Client: The target is a DinB-like domain-containing protein, with this sequence: MKKSNITKMPDYYDRYINLVEDIELLDAFDKSIEQIQQIDMEQLLLLGDRVYAPEKWTIKQIIQHITDTERVFTERTTRFARQDGVTPQGFDENLFAENAKVDHRTLESLLNEMKAVRLASRAMFEGFDDETIQNSGNNYNMEMSVLAMGYTMIGHQIHHFNIIKERYLPLLQG

The starting minibinder is: MTLEEFVKLADKAKNPKFTKELKEYIAKGGDAMTFILEEGDGANAFAVILYMALKYHPDFDVEAYLNQ

Folding the sequences together gives this model.
């Protein structure tokens, strides 16, 4: 299944989905894992805890946010795939970022966790047949298919990596 | 979904930091939808619900709602 097989593009989350190439979903997962592996660790270590504006997340918090969001989204995806009819609960991403207490963790350990969670997600999607991957659920009055959830997770990673590139890395020059 | 139903969802998903920042942006003359799209995140249920409420109910007074 490709991105073009999404029958109803979800509002708001189309911003993430549109960042992903129209390739097979499992290939898009593999490219997302390559993106994690190809991060320039030297630049991120040099950047440290610098932020582009007051009260913004550090790089470590952004990386853990991507991982935490994927765990929440894969729980929702499981429910949509199983068609249990449960409307997902929201979560407070700022509370999660604060209470993750990532300052004591290495950047390497955070990226290793992100890769492990992404590999688990890939395995879950690999197990869906063509009917199941088109199942949908209600995400705050928005119909989202299992297929759309997959591209959303990948696009959410791309979105945050673009923020790092565009808003954080320039701080190395100033 | 009715505006009343969106408001009930938004109340359950309230996000104090996002609320503070959005109120400040509006007070400076900023557009609520612009802030929601630029500073929201897909993990932020409050931002997503406010986006949907504004999209389907353009008369929704976000500033009045946030100031309650």
């Amino acid at each position: 299944m490709k991105k073009s097989n999404i029958t109803k593009m979800p509002d708001y989350y189309d911003r993430y989905i549109n960042l992903v190439e129209d390739i097979e979903l499992l290939d898009a997962f593999d490219k997302s894992i390559e993106q994690i592996q190809q991060i320039d660790m030297e630049q991120l270590l040099l950047l440290g805890d610098r932020v582009y504006a007051p009260e913004k997340w550090t790089i470590k918090q952004i990386i853990q946010h991507i991982t935490d969001t994927e765990r929440v989204f894969t729980e929702r995806t499981t429910r949509f795939a199983r068609q249990d009819g449960v409307t997902p609960q929201g979560f407070d991403e700022n509370l999660f970022a604060e209470n993750a207490k990532v300052d004591h963790r290495t950047l390497e350990s955070l990226l290793n966790e992100m890769k492990a969670v992404r590999l688990a997600s890939r395995a879950m999607f690999e197990g869906f047949d063509d009917e199941t991957i088109q199942n949908s659920g209600n995400n705050y009055n928005m119909e989202m298919s299992v297929l759309a959830m997959g591209y959303t997770m990948i696009g959410h990673q791309i979105h945050h990596f673009n923020i790092i590139k565009e808003r954080y890395l320039p701080l190395l020059q100033g | 979904m009715t505006l009343e139903e969106f408001v009930k969802l938004a109340d359950k998903a309230k996000n104090p930091k996002f609320t503070k920042e959005l109120k400040e942006y509006i007070a400076k003359g900023g557009d609520a939808m612009t802030f929601i799209l630029e500073e929201g995140d897909g993990a932020n249920a409050f931002a997503v619900i406010l986006y949907m409420a504004l999209k389907y109910h353009p008369d929704f007074d976000v500033e009045a709602y946030l100031n309650q």

Consultant: All structures and outcomes here are computed rather than measured, with each change judged by how a model rates the predicted interface.

Client: What happens if the binder takes Asp41 to Tyr, Ala43 to Gln and Tyr51 to Arg?

Consultant: Loop residue Asp41 hydrogen-bonds to target His65, His156 and His160. Ala43 rests against target Thr69 and Phe91, and Tyr51, in helix 4, against Asp11 and Tyr12. The mutant is predicted to be severely damaging, with no reliable placement on the target. Bulkier loop residues may not fit, but the substitutions cannot be separated.

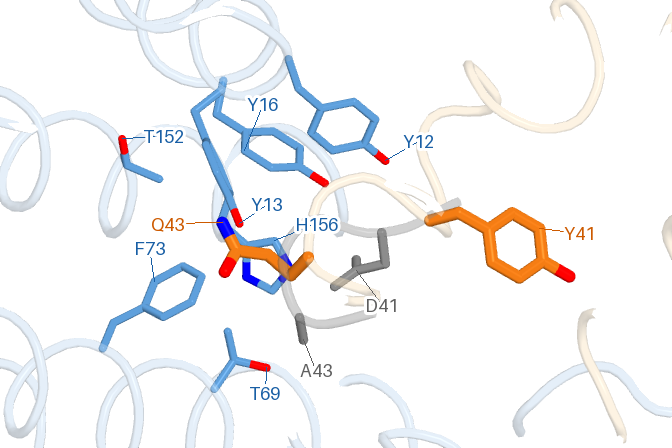
Asp41 to Tyr and Ala43 to Gln overlaid on the reference pose near target Tyr12, Thr69 and His156, with old side chains gray, new ones orange and target residues blue. In every panel, a dashed line is a polar contact in that particular model; the text counts only contacts that most of the models share.

Client: And Asp41 to Val alone?

Consultant: Besides reaching the histidines, Asp41 makes a backbone hydrogen bond with target Tyr12. Predicted binding is far weaker, and no convincing complex forms. Valine cannot accept side-chain hydrogen bonds, so the carboxylate probably anchors the loop.

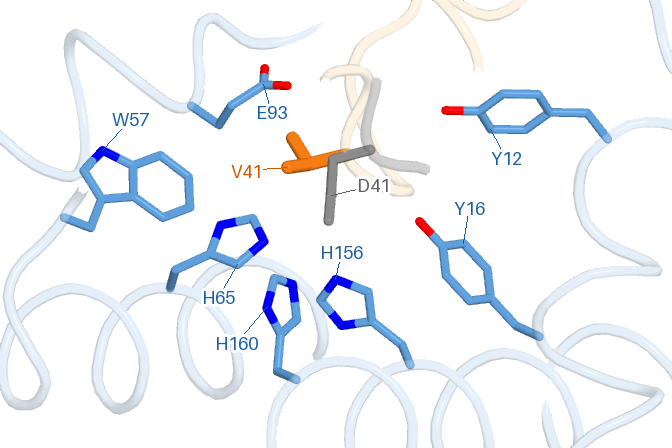
Asp41 to Val beside target His65, His156 and His160.

Client: How about Ala43 to Ser with Ile49 to Leu?

Consultant: Ala43 touches target Thr69 and Phe91, while Ile49, in helix 4, has no consistent partner. Predicted binding is improved, and this mutant becomes the reference. Ser43 keeps alanine's contacts, Leu49 reaches target Tyr140, and binder Tyr51 gains a hydrogen bond to target Asp11. Leucine's shape may suit the aromatic ring better, though serine could also contribute.

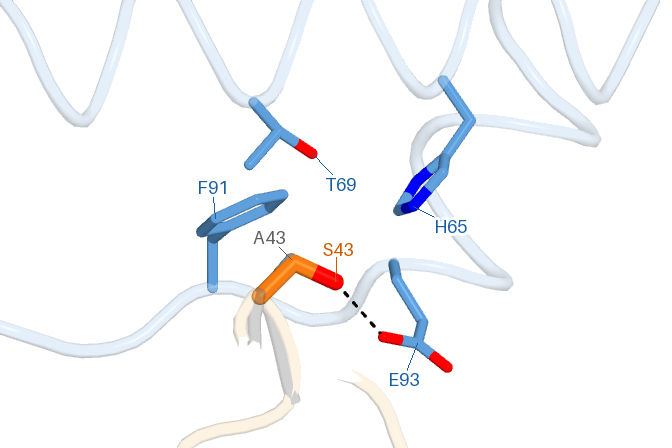
Ala43 to Ser among target His65, Thr69, Phe91 and Glu93.

Client: What about Asn15 to Gln and Lys17 to Arg?

Consultant: Loop residue Asn15 now only grazes target Asp92, Glu93 and Asn94. Lys17, in helix 2, hydrogen-bonds to the target's Glu55 backbone and touches Asn94. Predicted binding is essentially unchanged, so the reference stays. Gln15 hydrogen-bonds to the target's Phe91 backbone and Arg17 adds a salt bridge with Glu55, but binder Asp41 loses its backbone bond to Tyr12. The gains and loss may cancel.

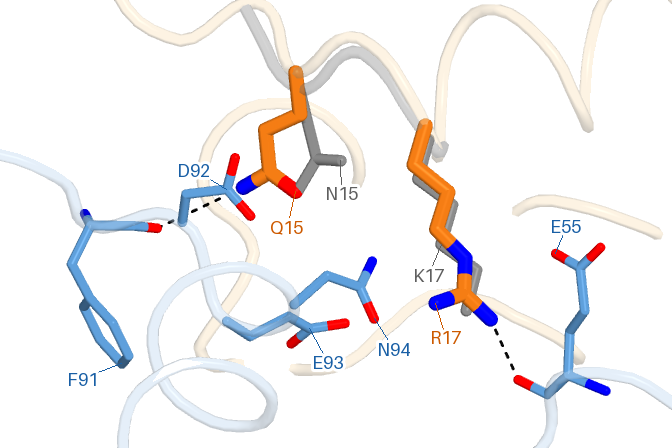
Asn15 to Gln and Lys17 to Arg near target Glu55, Phe91, Asp92 and Asn94.

Client: Suppose we combine Asn15 to Ala, Asn44 to Lys and Tyr51 to Val?

Consultant: Asn15 is marginal, loop residue Asn44 lies against target Glu93, and Tyr51 contacts target Asp11 and Tyr12. This is expected to hurt badly and is set aside. Lys44 forms a salt bridge with Glu93 and hydrogen-bonds to target His65 and His156, while binder Asp41 loses its bonds to His65 and Tyr12. Lysine may be competing with the anchor, although Val51 also gives up Asp11.

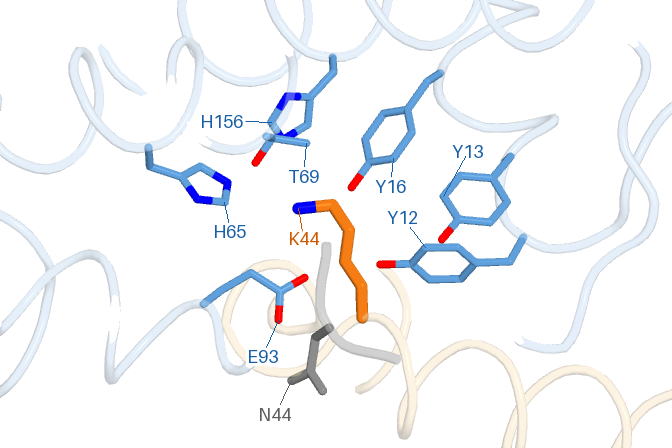
Asn44 to Lys among target Tyr12, His65, Glu93 and His156.

Client: What do Thr2 to Ser, Lys17 to Tyr and Ala45 to Pro do?

Consultant: Thr2 has no regular target contact, Lys17 meets target Glu55 and Asn94, and Ala45, in helix 4, sits against target Tyr140. Predicted binding is reduced, so the reference stands. Tyr17 keeps Asn94 but loses the Glu55 bond, Pro45 still touches Tyr140, and binder Tyr51 parts from Asp11. Either the lost bonds or proline's rigidity could be responsible.

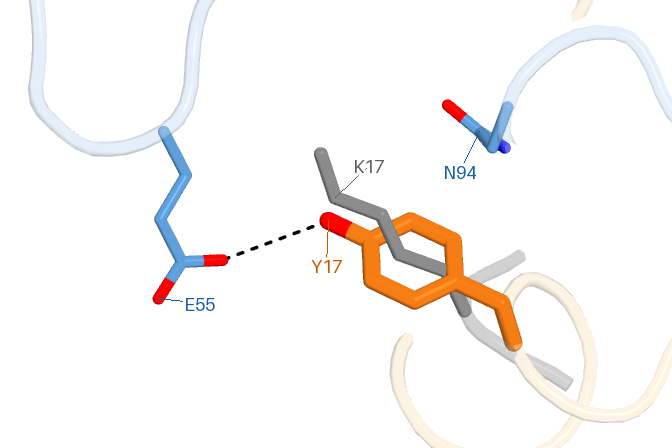
Lys17 to Tyr beside target Glu55 and Asn94.

Client: And Pro16 to Asp, Glu39 to Leu and Ala45 to Gly?

Consultant: Pro16, in helix 2, brushes target Asp92. Glu39, in helix 3, forms a salt bridge with target Lys56, and Ala45 touches Tyr140. The combination is predicted to be very damaging and is dropped. Leucine cannot pair with the lysine, glycine hardly reaches Tyr140, and binder Asp41 and Gly42 lose backbone bonds to target Tyr12 and Tyr13. Weakening both flanks plausibly unsettles the loop between them.

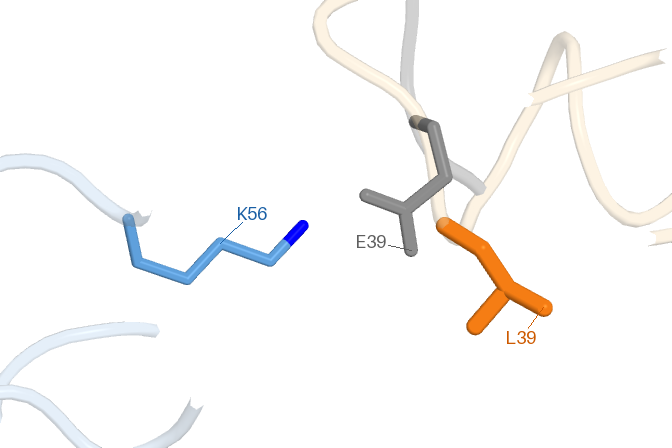
Glu39 to Leu beside target Lys56.

Client: What about Gly40 to Glu by itself?

Consultant: Gly40 lies in the loop just before Asp41, in faint contact with target Tyr12. Predicted binding is much weaker, with no dependable pose. The loop may need glycine's backbone freedom or lack room for a side chain here.

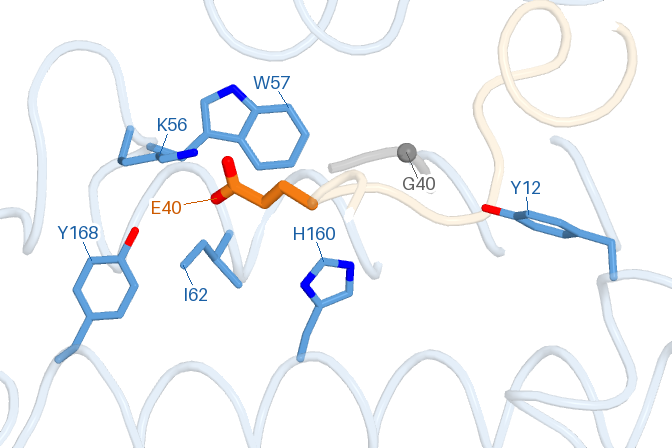
Gly40 to Glu overlaid on the reference pose near target Tyr12, Lys56, Trp57 and His160.

Client: How do Pro16 to Ile, Glu38 to Lys and Tyr51 to Phe fare?

Consultant: Pro16 skims target Asp92, Glu38 in helix 3 forms a salt bridge with target Arg167, and Tyr51 hydrogen-bonds to target Asp11. They are expected to hurt greatly, leaving no credible complex. Lysine would put a positive charge near Arg167 and phenylalanine lacks the hydrogen-bonding hydroxyl, but no single cause is established.

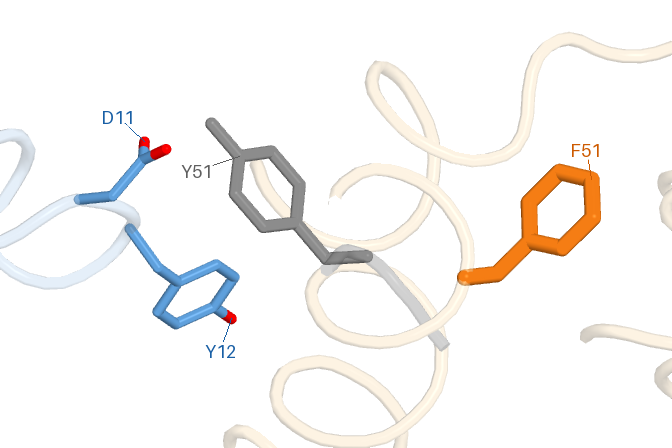
Tyr51 to Phe overlaid on the reference pose beside target Asp11 and Tyr12.

Client: And Met52 to Arg?

Consultant: Met52, in helix 4, lies against target Asp11 and Met142. The substitution is predicted to be advantageous, giving a new reference. Arg52 keeps both contacts and adds a salt bridge with Asp11 and a hydrogen bond to the target's Asn141 backbone. Its long chain seems to replace methionine's packing while its charged tip finds partners, outweighing the loss of binder Tyr51's bond to Asp11.

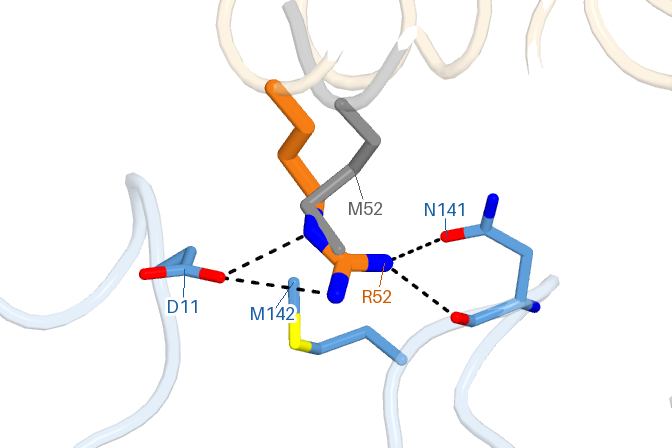
Met52 to Arg among target Asp11, Asn141 and Met142.

Client: What happens with Leu37 to His and Leu49 to Pro?

Consultant: Leu37, in helix 3, touches target Arg15 and makes a backbone hydrogen bond with it. Leu49 now rests on target Tyr140 and Asn141. Predicted binding is sharply reduced, so neither is kept. His37 retains Arg15 and adds a hydrogen bond to target Asp14, but Pro49 loses its contacts. Proline within helix 4 is the likelier cause, since it interrupts helical hydrogen bonding.

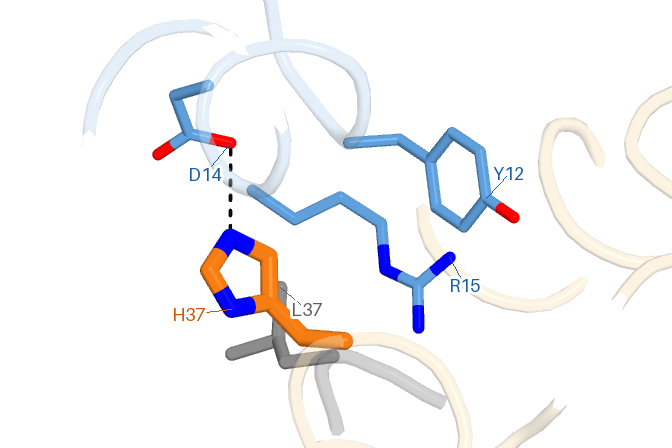
Leu37 to His near target Tyr12, Asp14 and Arg15, with the reference binder overlaid on the mutant's pose.

Client: What about Leu49 to Phe?

Consultant: This replaces the same leucine against target Tyr140 and Asn141. It is predicted to be tolerated, with no clear gain, and the reference stays. Phe49 touches Tyr140 but not Asn141, so extra hydrophobic bulk apparently offers little.

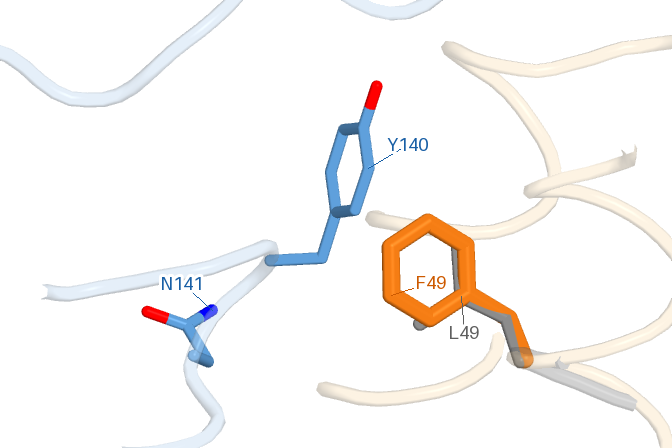
Leu49 to Phe beside target Tyr140 and Asn141.

Client: And Leu49 to Ile with Arg52 to Met?

Consultant: Leu49 meets target Tyr140 and Asn141, and Arg52 bonds to target Asp11 and Asn141. Predicted binding is weaker, so both residues are retained. Ile49 makes no lasting contact, and Met52 preserves the packing but loses arginine's polar bonds. That fits the earlier results at both positions.

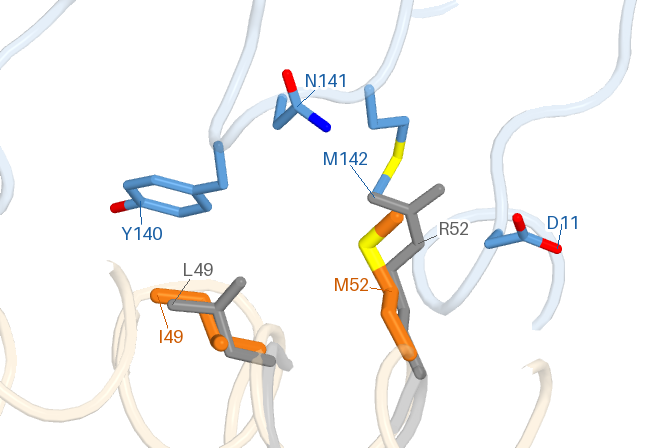
Leu49 to Ile and Arg52 to Met near target Asp11, Tyr140, Asn141 and Met142.

Client: How about Leu22 to Val, Leu49 to Arg and Ala53 to Leu?

Consultant: Leu22 in helix 2 and Ala53 in helix 4 have no steady target partners, while Leu49 lies on target Tyr140 and Asn141. The mutant is expected to help and becomes the reference. Arg49 still leans on Tyr140 and hydrogen-bonds to its backbone and to Asn141. These bonds are the most direct explanation, though Val22 and Leu53, which remain out of contact, might act through the binder's fold.

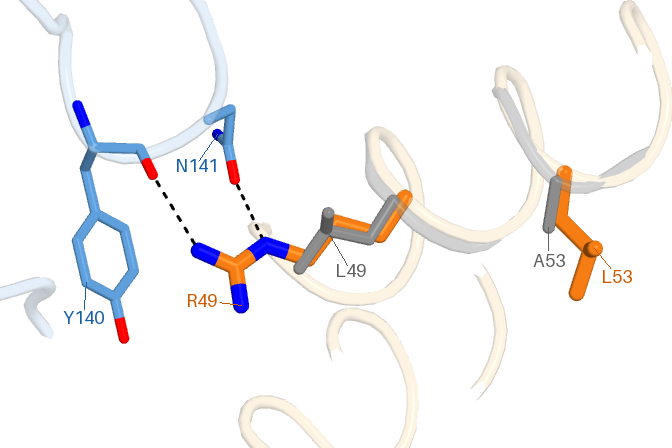
Leu49 to Arg and Ala53 to Leu, shown with target Tyr140 and Asn141.

Client: What about Glu38 to Asp, Val48 to Leu and Lys55 to Phe?

Consultant: Glu38 now makes a backbone hydrogen bond with target Arg167. In helix 4, Val48 nestles against target Tyr12, Tyr13 and Asn141, and Lys55 forms a salt bridge with target Asp11. Predicted binding is far weaker, no trustworthy pose emerges, and the reference holds. Leucine may crowd the tyrosines and phenylalanine cannot form the salt bridge, but their effects are not separable from Asp38's.

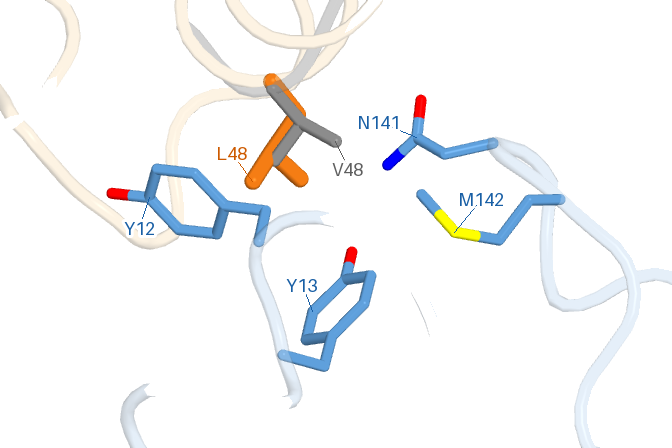
Val48 to Leu overlaid on the reference pose among target Tyr12, Tyr13, Asn141 and Met142.

Client: Which design is best overall?

Consultant: The one carrying Leu22 to Val, Ala43 to Ser, Ile49 to Arg, Met52 to Arg and Ala53 to Leu. Its interface is confidently modelled, and predicted binding is far stronger than at the start. Its sequence is: MTLEEFVKLADKAKNPKFTKEVKEYIAKGGDAMTFILEEGDGSNAFAVRLYRLLKYHPDFDVEAYLNQ

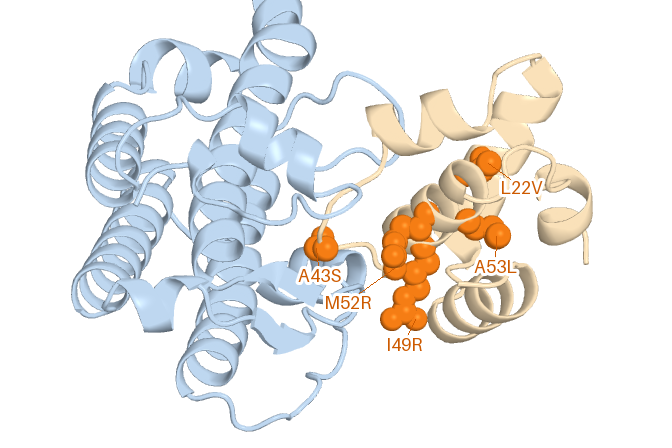
The final complex, with the target pale blue, the binder pale orange and side chains that differ from the start as orange spheres.

Client: So what does this target want from a binder?

Consultant: The predictions favor a compact loop, with glycine at binder position 40 and aspartate at 41 bonding to target His65, His156 and His160. Single substitutions support both. In the best design, Gly42 also bonds to target Tyr13 and Tyr16, and the small, polar Ser43 and Asn44 meet target Glu93.

Along helix 4, they favor long side chains that both pack and hydrogen-bond: arginine at 52 for target Asp11 and Asn141 and, less certainly, at 49 for Tyr140 and Asn141. Evidence from combined substitutions also supports keeping binder Glu38 and Glu39 near target Arg167 and Lys56, Val48 against Tyr12 and Tyr13, and Tyr51 and Lys55 by Asp11.

They disfavor replacing Gly40 or Asp41 and, more tentatively, lysine at 44, proline within helix 4 and removing charged partners. Extra contacts are not expected to help when they disturb the loop's hold on the histidines.